# Stepwise mutation of a nanobody against a DUF3795 domain-containing protein

The target is a DUF3795 domain-containing protein from Eubacteriales.

Target sequence: MEPVMIAPCGMNCELCVSRQREKKKCPGCRGGDGHKPAGCVNCVIRNCARLPGSGFCYDCGQYCARIKSLDKRYRTSYGMSMLDNLEDLRTLGMEAFLRREEKRWTCPHCGAMLCVHRDKCPSCGVKWR

Starting nanobody: QVQLQESGGGLVQPGGSLRLSCTASESISGIYSKGWYRQISGKERELVARIYEGRPFEDYSDSVKGRFTITRDNTKNTVYLQMNSLKRGDTAVYYCNARFYESGDGVHIWGQGTQVTVSS

Predicted complex (target, then binder):
Amino acid sequence: MEPVMIAPCGMNCELCVSRQREKKKCPGCRGGDGHKPAGCVNCVIRNCARLPGSGFCYDCGQYCARIKSLDKRYRTSYGMSMLDNLEDLRTLGMEAFLRREEKRWTCPHCGAMLCVHRDKCPSCGVKWR
Amino acid sequence: QVQLQESGGGLVQPGGSLRLSCTASESISGIYSKGWYRQISGKERELVARIYEGRPFEDYSDSVKGRFTITRDNTKNTVYLQMNSLKRGDTAVYYCNARFYESGDGVHIWGQGTQVTVSS
Repeated sequence: MEPVMIAPCGMNCELCVSRQREKKKCPGCRGGDGHKPAGCVNCVIRNCARLPGSGFCYDCGQYCARIKSLDKRYRTSYGMSMLDNLEDLRTLGMEAFLRREEKRWTCPHCGAMLCVHRDKCPSCGVKWR
Repeated sequence: QVQLQESGGGLVQPGGSLRLSCTASESISGIYSKGWYRQISGKERELVARIYEGRPFEDYSDSVKGRFTITRDNTKNTVYLQMNSLKRGDTAVYYCNARFYESGDGVHIWGQGTQVTVSS
């Protein structure tokens, strides 16, 4: 997993269904707009003028209503917290965070990468959440 | 309103062990995560260990990995932190924590804290 694939909001874009599809793979939030879902092209967090180009929402000093709303949506829909990712990244550093992400998101049955948007391994179909 | 109560803190020698307990005032539905944070004097509160409801993930800070173990007993509304091979750098106030799926802004519920002191 590469640092550039971690979005300003804390999303790990390697786990996204739009990244994992066979054709027209999303380049990640920090990449160009080609092959991004329209919601990602227009995302107010990705396009936030207060963040440096390589920055994260934890650089802003406090979490705003927009990141808190995204966090709630991902917790309730997919069981993943943007705020947890942001705080863990800030405290662990990028290298340690990515090592945890690689271990956490590996299917224990077949070793394929899991998808945050799905409750079953894309390769072997074992339910992981 | 749900309240969290920590116990099991105290004074221990380097290399020793302690087991912290955190009991909720009532059975809690809709829990996203629960775990332990600590505040070392003069520093911000940091994650120690965290587990998730309905998912197989366990998180440990690098400084405690291999020495501390988080477990739970849902029949007692209790989560535990087994702390082995304690070091002077583990001296802190330890806080129990919970987060809900439905909490609006990702609100944490915190216990009052229990002091752990590692000293010879």

Structures and changes in binding alike are computed predictions here; nothing was measured. Residues are numbered sequentially along each chain as shown.

Step 1. The mutations were R50Y in CDR2 and R99S and G106E in CDR3. In the starting nanobody, Arg50 packed against target Asp84 and formed salt bridges with Asp84 and Asp88, although it also sat near the like-charged Arg100 and Arg104. Arg99 bridged target Asp71 and Asp84 and hydrogen-bonded to Ser81, while Gly106 made only slight contact with Asp71 and Arg75. The trio was predicted to destabilize the complex strongly, and the starting design stayed the current lead. The model gave no reliable placement for the variant, so its new contacts cannot be read. The likely reason is the loss of two positive charges facing target acids, though the three mutations cannot be separated.

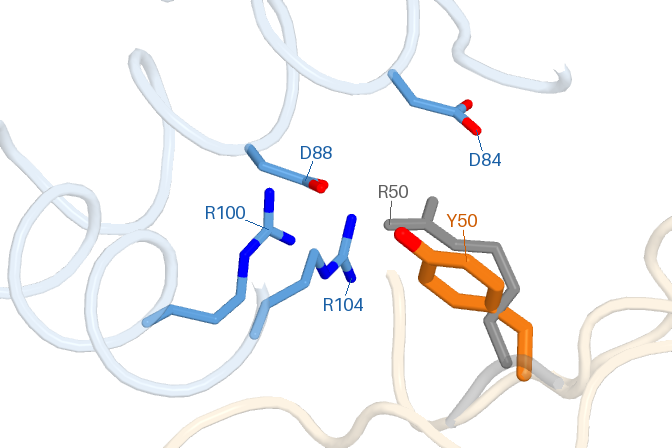
Close-up of R50Y laid onto the earlier design's pose, with the old side chain in gray, the new one in orange and target residues Asp84, Asp88, Arg100 and Arg104 in blue. Each close-up shows one of several predicted models, with close polar atoms joined by dashes; some don't hold up in repeat predictions, and the text doesn't count them.

Step 2. Y52W and F57Y in CDR2 were combined with D105E in CDR3. Binder Phe57 packed against target Arg104, Trp105 and Trp128; Asp105 packed against Lys68; Tyr52 only grazed Asp84 and Arg104. Predicted binding was far weaker, and none of the three was kept. Again the variant's contacts could not be trusted. Tyr57 would bring a polar hydroxyl to a largely aromatic surface, which may have been part of the problem, but the blame cannot be assigned to one mutation.

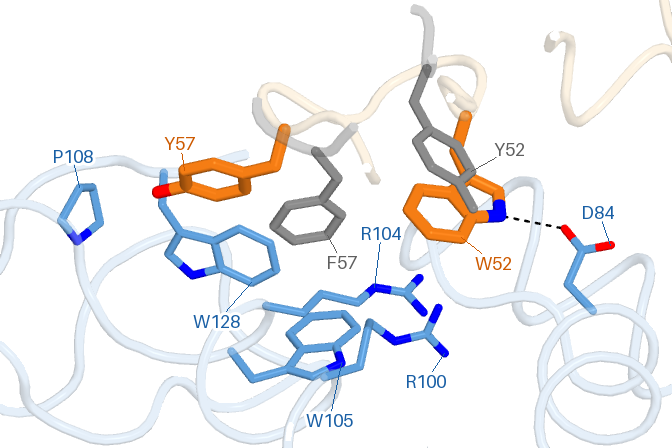
Close-up of F57Y and Y52W, with target residues Asp84, Arg100, Arg104, Trp105, Pro108 and Trp128.

Step 3. E102N was a single mutation in CDR3. Glu102 made light contact with target Lys72 and Thr76. The predicted affinity decreased sharply, so Glu102 remained in the current lead. No dependable position was obtained for Asn102. Asparagine is neutral, so the likely cost was the attraction between the acid and Lys72.

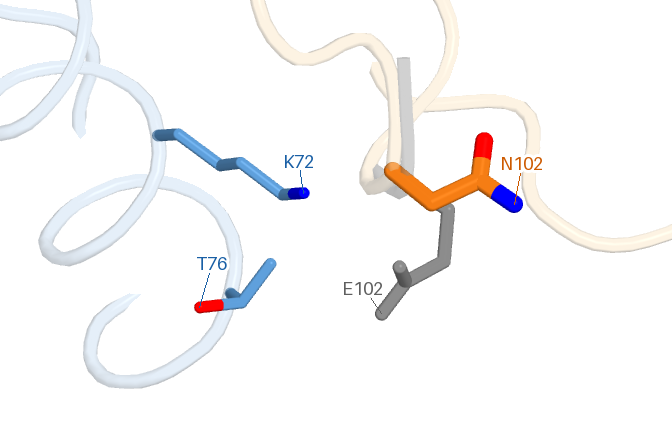
Close-up of E102N, with target residues Lys72 and Thr76.

Step 4. R50Y was tried again, this time with G54D in CDR2 and S103H in CDR3. Arg50 had its salt bridges to target Asp84 and Asp88; Gly54 lay at the edge of Arg129, and Ser103 at the edge of Lys72 and Arg75. The combination was predicted to weaken binding by a large margin, and the lead was unchanged. The model could not settle the variant at the interface. Loss of the Arg50 charge fits the result, as it did in Step 1, but here too the mutation had company.

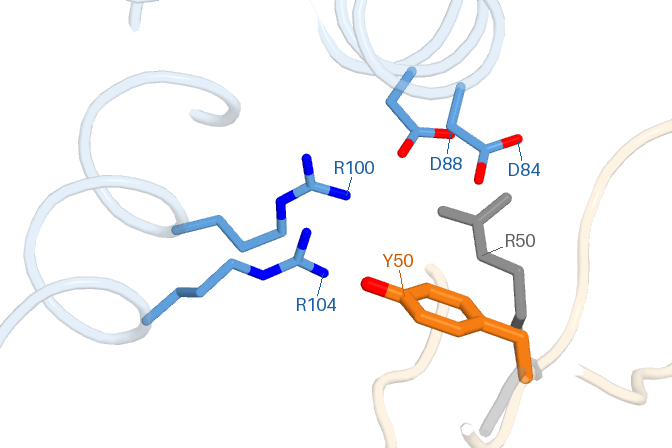
Close-up of R50Y laid onto the earlier design's pose, with target residues Asp84, Asp88, Arg100 and Arg104.

Step 5. S103R changed one CDR3 residue. The small Ser103 came close to target Lys72 and Arg75 without substantial contact. The mutation was predicted to destabilize the complex, a plain loss rather than a drastic one, and Ser103 stayed. Contacts for Arg103 could not be assigned with confidence. Repulsion between the new positive charge and the two basic target residues is the probable reason.

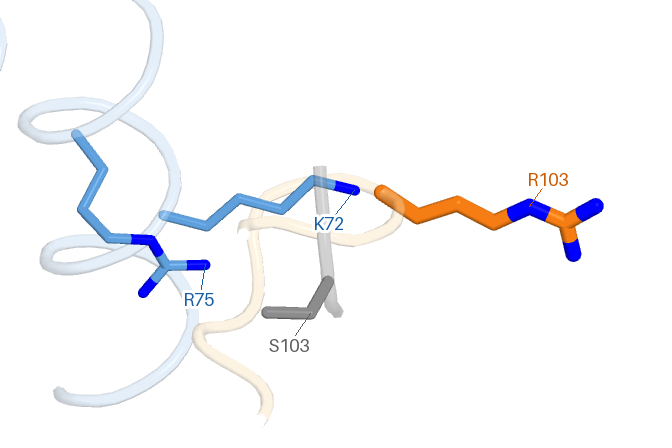
Close-up of S103R laid onto the earlier design's pose, with target residues Lys72 and Arg75.

Step 6. F57Y returned, paired with F100D in CDR3. Phe57 packed on target Arg104, Trp105 and Trp128, whereas Phe100 contributed a hydrogen bond from its backbone to Arg75. Much weaker binding was predicted, and both phenylalanines were retained. There was no trustworthy view of the new contacts. An added hydroxyl at position 57 may suit the tryptophan-rich surface poorly, but the share due to F100D is unknown.

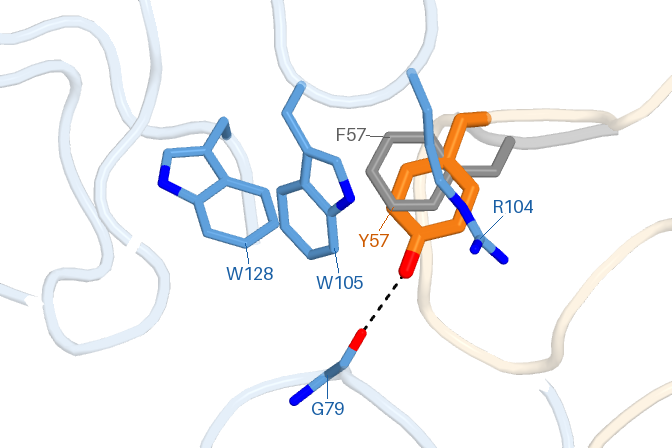
Close-up of F57Y, with target residues Gly79, Arg104, Trp105 and Trp128.

Step 7. Y32Q was made alone in CDR1. Tyr32 packed against target Arg75, Gly79, Met80 and Ser81, and its side chain hydrogen-bonded to the backbone of Ser81. The predicted affinity fell by a large amount, and Tyr32 was kept. Gln32 had no well-defined placement. Glutamine is polar but has no aromatic ring, so the lost packing surface is the likeliest explanation.

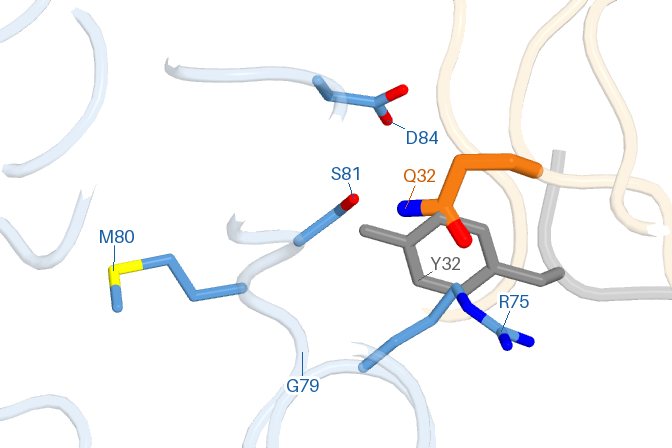
Close-up of Y32Q, with target residues Arg75, Gly79, Met80, Ser81 and Asp84.

Step 8. R99Y tested one CDR3 position by itself. Arg99 formed salt bridges with target Asp71 and Asp84 and a hydrogen bond to Ser81, despite lying near the like-charged Arg75. The complex was predicted to be strongly destabilized, and Arg99 remained. The pose of the variant was too uncertain to interpret. Tyrosine cannot replace the positive charge between two acids, which probably accounts for the loss.

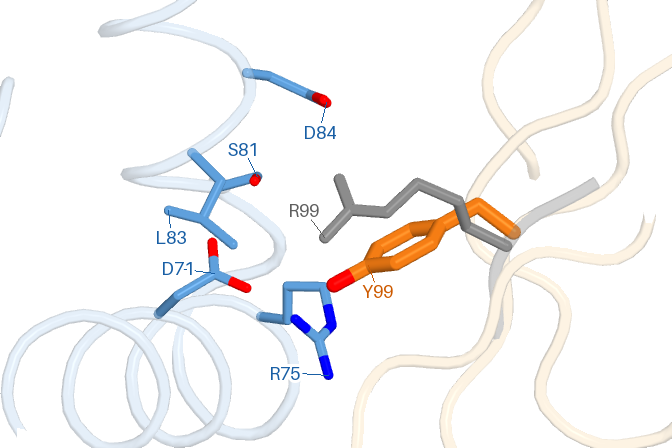
Close-up of R99Y laid onto the earlier design's pose, with target residues Asp71, Arg75, Ser81, Leu83 and Asp84.

Step 9. R55V and P56L in CDR2 were joined by G104E in CDR3. Arg55 packed on target Gly79 and Arg129 and hydrogen-bonded to the backbone of Gly79; Pro56 and Gly104 had only marginal contacts, the first with Trp128 and the second with Lys72 and Arg75. Predicted binding was far weaker, and the current lead stood. The new contacts were not resolved reliably. Valine is short and nonpolar, so it may have been a poor substitute for Arg55, but this step cannot say which mutation did the harm.

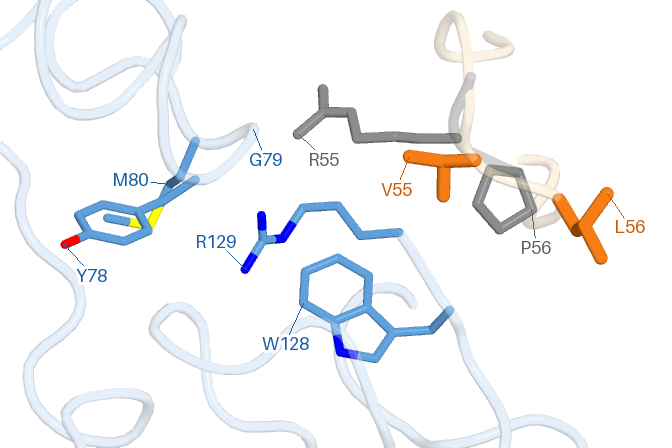
Close-up of R55V and P56L, with target residues Tyr78, Gly79, Met80, Trp128 and Arg129.

Step 10. F100L changed a CDR3 residue whose only listed contact was the backbone hydrogen bond to target Arg75. Predicted affinity was essentially unchanged, and the mutation was not carried forward. Leu100 kept the same backbone hydrogen bond. The side chain appears to matter little here, presumably because it does not reach the target.

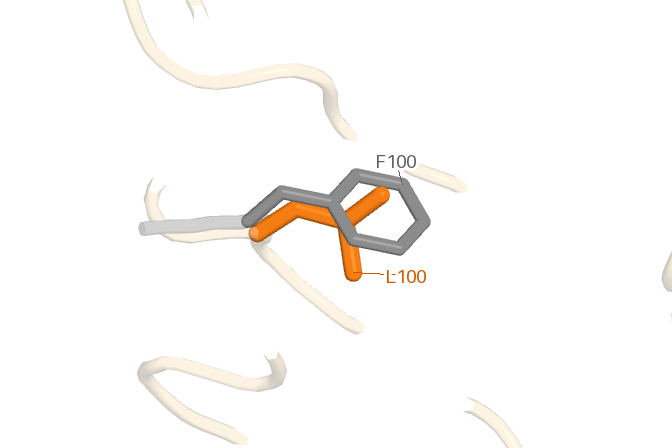
Close-up of F100L, with no target residue close enough to be drawn.

Step 11. G54A added a single methyl group in CDR2, where Gly54 only skimmed target Arg129. The change was predicted to destabilize the complex, plainly though not drastically, and Gly54 stayed. No confident arrangement was available for Ala54. The contacts do not explain why so small an addition should cost binding.

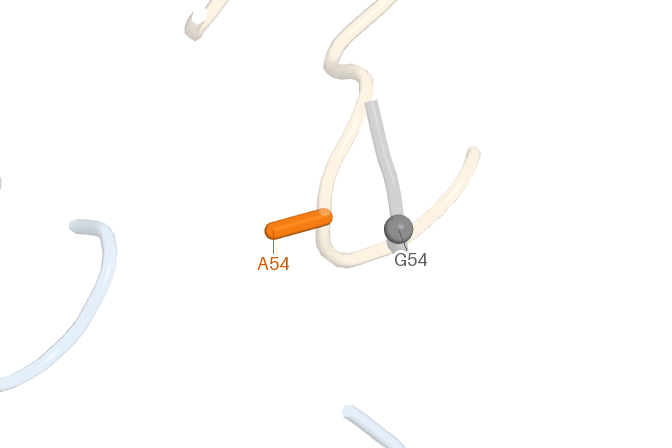
Close-up of G54A laid onto the earlier design's pose, with no target residue close enough to be drawn.

Step 12. Three phenylalanines were introduced together: Y32F in CDR1, Y52F in CDR2 and S103F in CDR3. Tyr32 packed on target Arg75, Gly79, Met80 and Ser81 and hydrogen-bonded to the Ser81 backbone; Tyr52 was peripheral to Asp84 and Arg104, as was Ser103 to Lys72 and Arg75. Predicted binding became much weaker, so all three original residues were kept. The variant's interface remained undefined. Each mutation removed a hydroxyl from a polar, charged neighborhood, which may explain the loss, but their effects cannot be told apart.

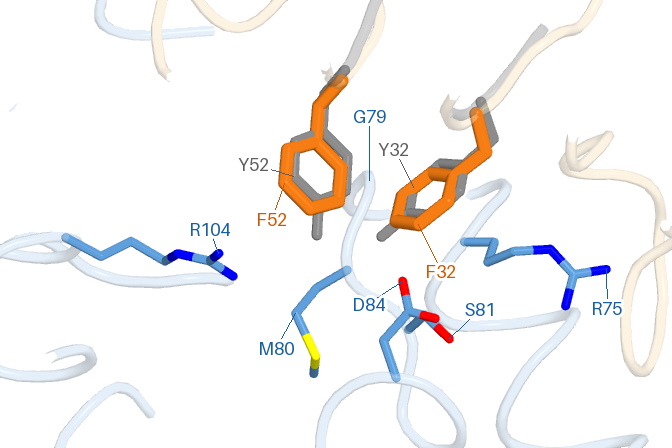
Close-up of Y32F and Y52F laid onto the earlier design's pose, with target residues Arg75, Gly79, Met80, Ser81, Asp84 and Arg104.

Step 13. R50N and F57N in CDR2 were tested with Y101F in CDR3. Arg50 held its salt bridges to target Asp84 and Asp88, Phe57 packed on Arg104, Trp105 and Trp128, and Tyr101 packed on Arg75 and Thr76. The set was predicted to destabilize the complex severely, and the lead did not change. Nothing firm could be said about where the new side chains settled. The simultaneous loss of a charge and an aromatic ring in CDR2 is a reasonable explanation, while Y101F cannot be judged from this set.

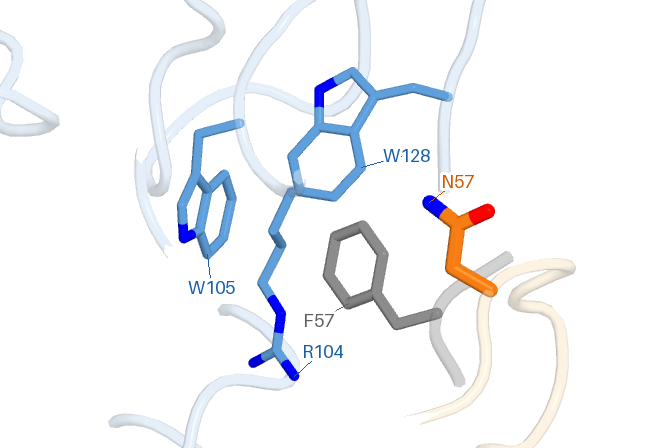
Close-up of F57N laid onto the earlier design's pose, with target residues Arg104, Trp105 and Trp128.

Step 14. Y101L and G104E were made together in CDR3. Tyr101 packed against target Arg75 and Thr76, while Gly104 lay near Lys72 and Arg75 with little contact. Predicted affinity increased, and the pair became the current lead. Leu101 still packed on Arg75 and Thr76 and now made a backbone hydrogen bond to Arg75; Glu104 packed on Lys72 and formed a salt bridge with it. The added acid beside a lysine probably helped, though the contribution of Y101L was not isolated.

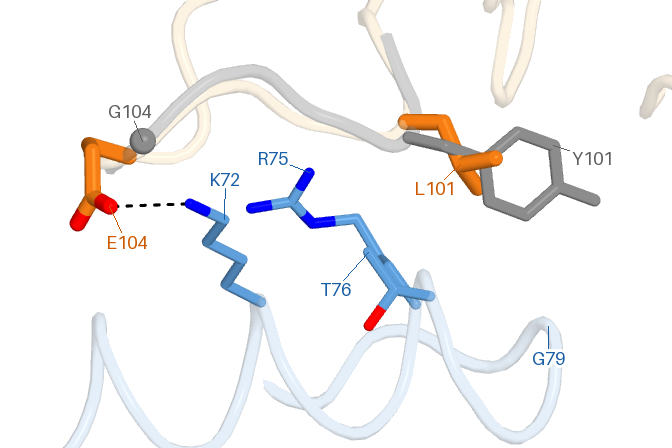
Close-up of Y101L and G104E, with target residues Lys72, Arg75, Thr76 and Gly79.

Step 15. Onto that lead went Y32W in CDR1 and F100P and S103D in CDR3. Tyr32 packed on target Arg75, Gly79 and Ser81 and hydrogen-bonded to the Ser81 backbone. Phe100 had its backbone hydrogen bond to Arg75, and Ser103 now made two hydrogen bonds to Arg75, one from its backbone. The trio was predicted to stabilize the complex further, and all three mutations were carried forward. Trp32 packed on Arg75, Gly79, Met80 and Ser81 and exchanged the Ser81 hydrogen bond for one to Asp84. Pro100 and Asp103 each kept a backbone hydrogen bond to Arg75. Elsewhere, Arg50 lost its packing on Asp84, and Asp105 lost its packing and salt bridge with Lys68. The larger aromatic surface of Trp32 may have outweighed those losses, but no single mutation can claim the gain.

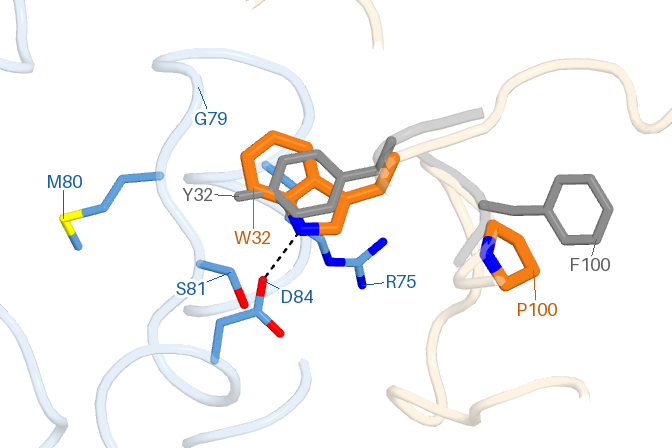
Close-up of Y32W and F100P, with target residues Arg75, Gly79, Met80, Ser81 and Asp84.

Step 16. R55Q was made alone in CDR2. In the current lead, Arg55 packed only on target Gly79. Stronger binding was predicted, and Gln55 was adopted. It packed on both Gly79 and Arg129. Removing a positive charge near Arg129 while keeping a fairly long, polar side chain is the likely reason.

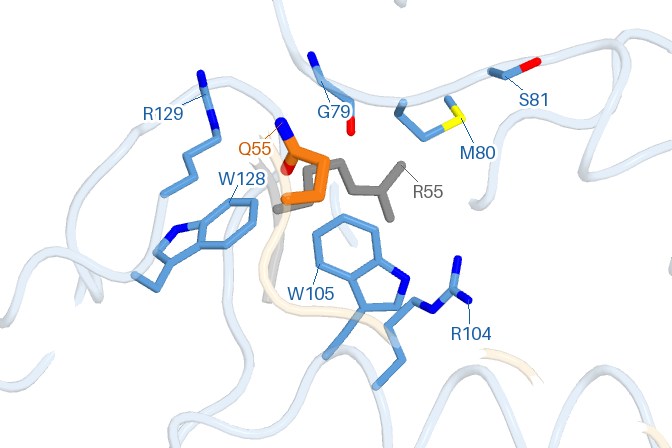
Close-up of R55Q, with target residues Gly79, Met80, Ser81, Arg104, Trp105, Trp128 and Arg129.

The best design overall was the one reached at Step 16, carrying Y32W, R55Q, F100P, Y101L, S103D and G104E. Its predicted binding was far stronger than that of the starting nanobody.

Final nanobody: QVQLQESGGGLVQPGGSLRLSCTASESISGIWSKGWYRQISGKERELVARIYEGQPFEDYSDSVKGRFTITRDNTKNTVYLQMNSLKRGDTAVYYCNARPLEDEDGVHIWGQGTQVTVSS

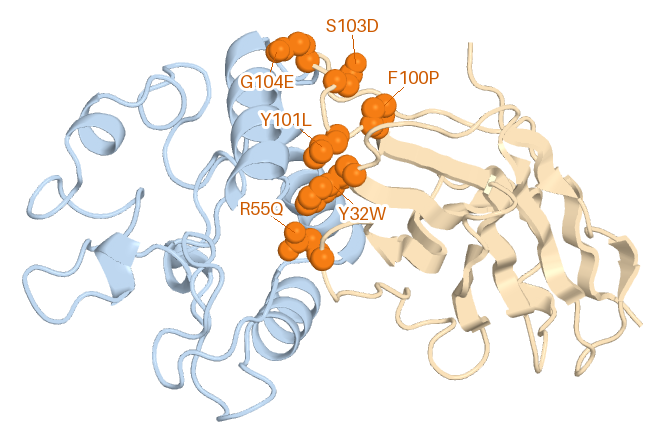
The whole final complex, with the target in pale blue, the binder in pale orange and the side chains that differ from the start as orange spheres.

## What this target wants from a binder

The predictions favor a binder that matches the target's mixed charges. Arg99 faces target Asp71 and Asp84, and replacing it with tyrosine alone was costly; a positive charge belongs there. Arg50, facing Asp84 and Asp88, probably needs the same, but its replacements always came with other mutations.

Around target Lys72 and Arg75, the CDR3 loop should offer acids and avoid added positive charge. Glu102 is supported by a single mutation, as is the warning against arginine at 103. Glu104 and Asp103 appeared in improved designs, but also alongside other changes, and Glu104 was once part of a losing set.

Position 32 favors a large aromatic side chain over Gly79 and Met80. Glutamine failed there alone; tryptophan was part of a gain, while phenylalanine was tested only in a losing combination. Phe57 is best left as it is against Trp105 and Trp128, since tyrosine and asparagine appeared only in losing sets.

At position 55, glutamine is favored over arginine near target Arg129. Gly54 is best kept, even without a clear reason. Position 100 seems tolerant of leucine, and what persists there is a backbone hydrogen bond to Arg75. Position 101 can use leucine to pack on Arg75 and Thr76, although its separate benefit is unproven.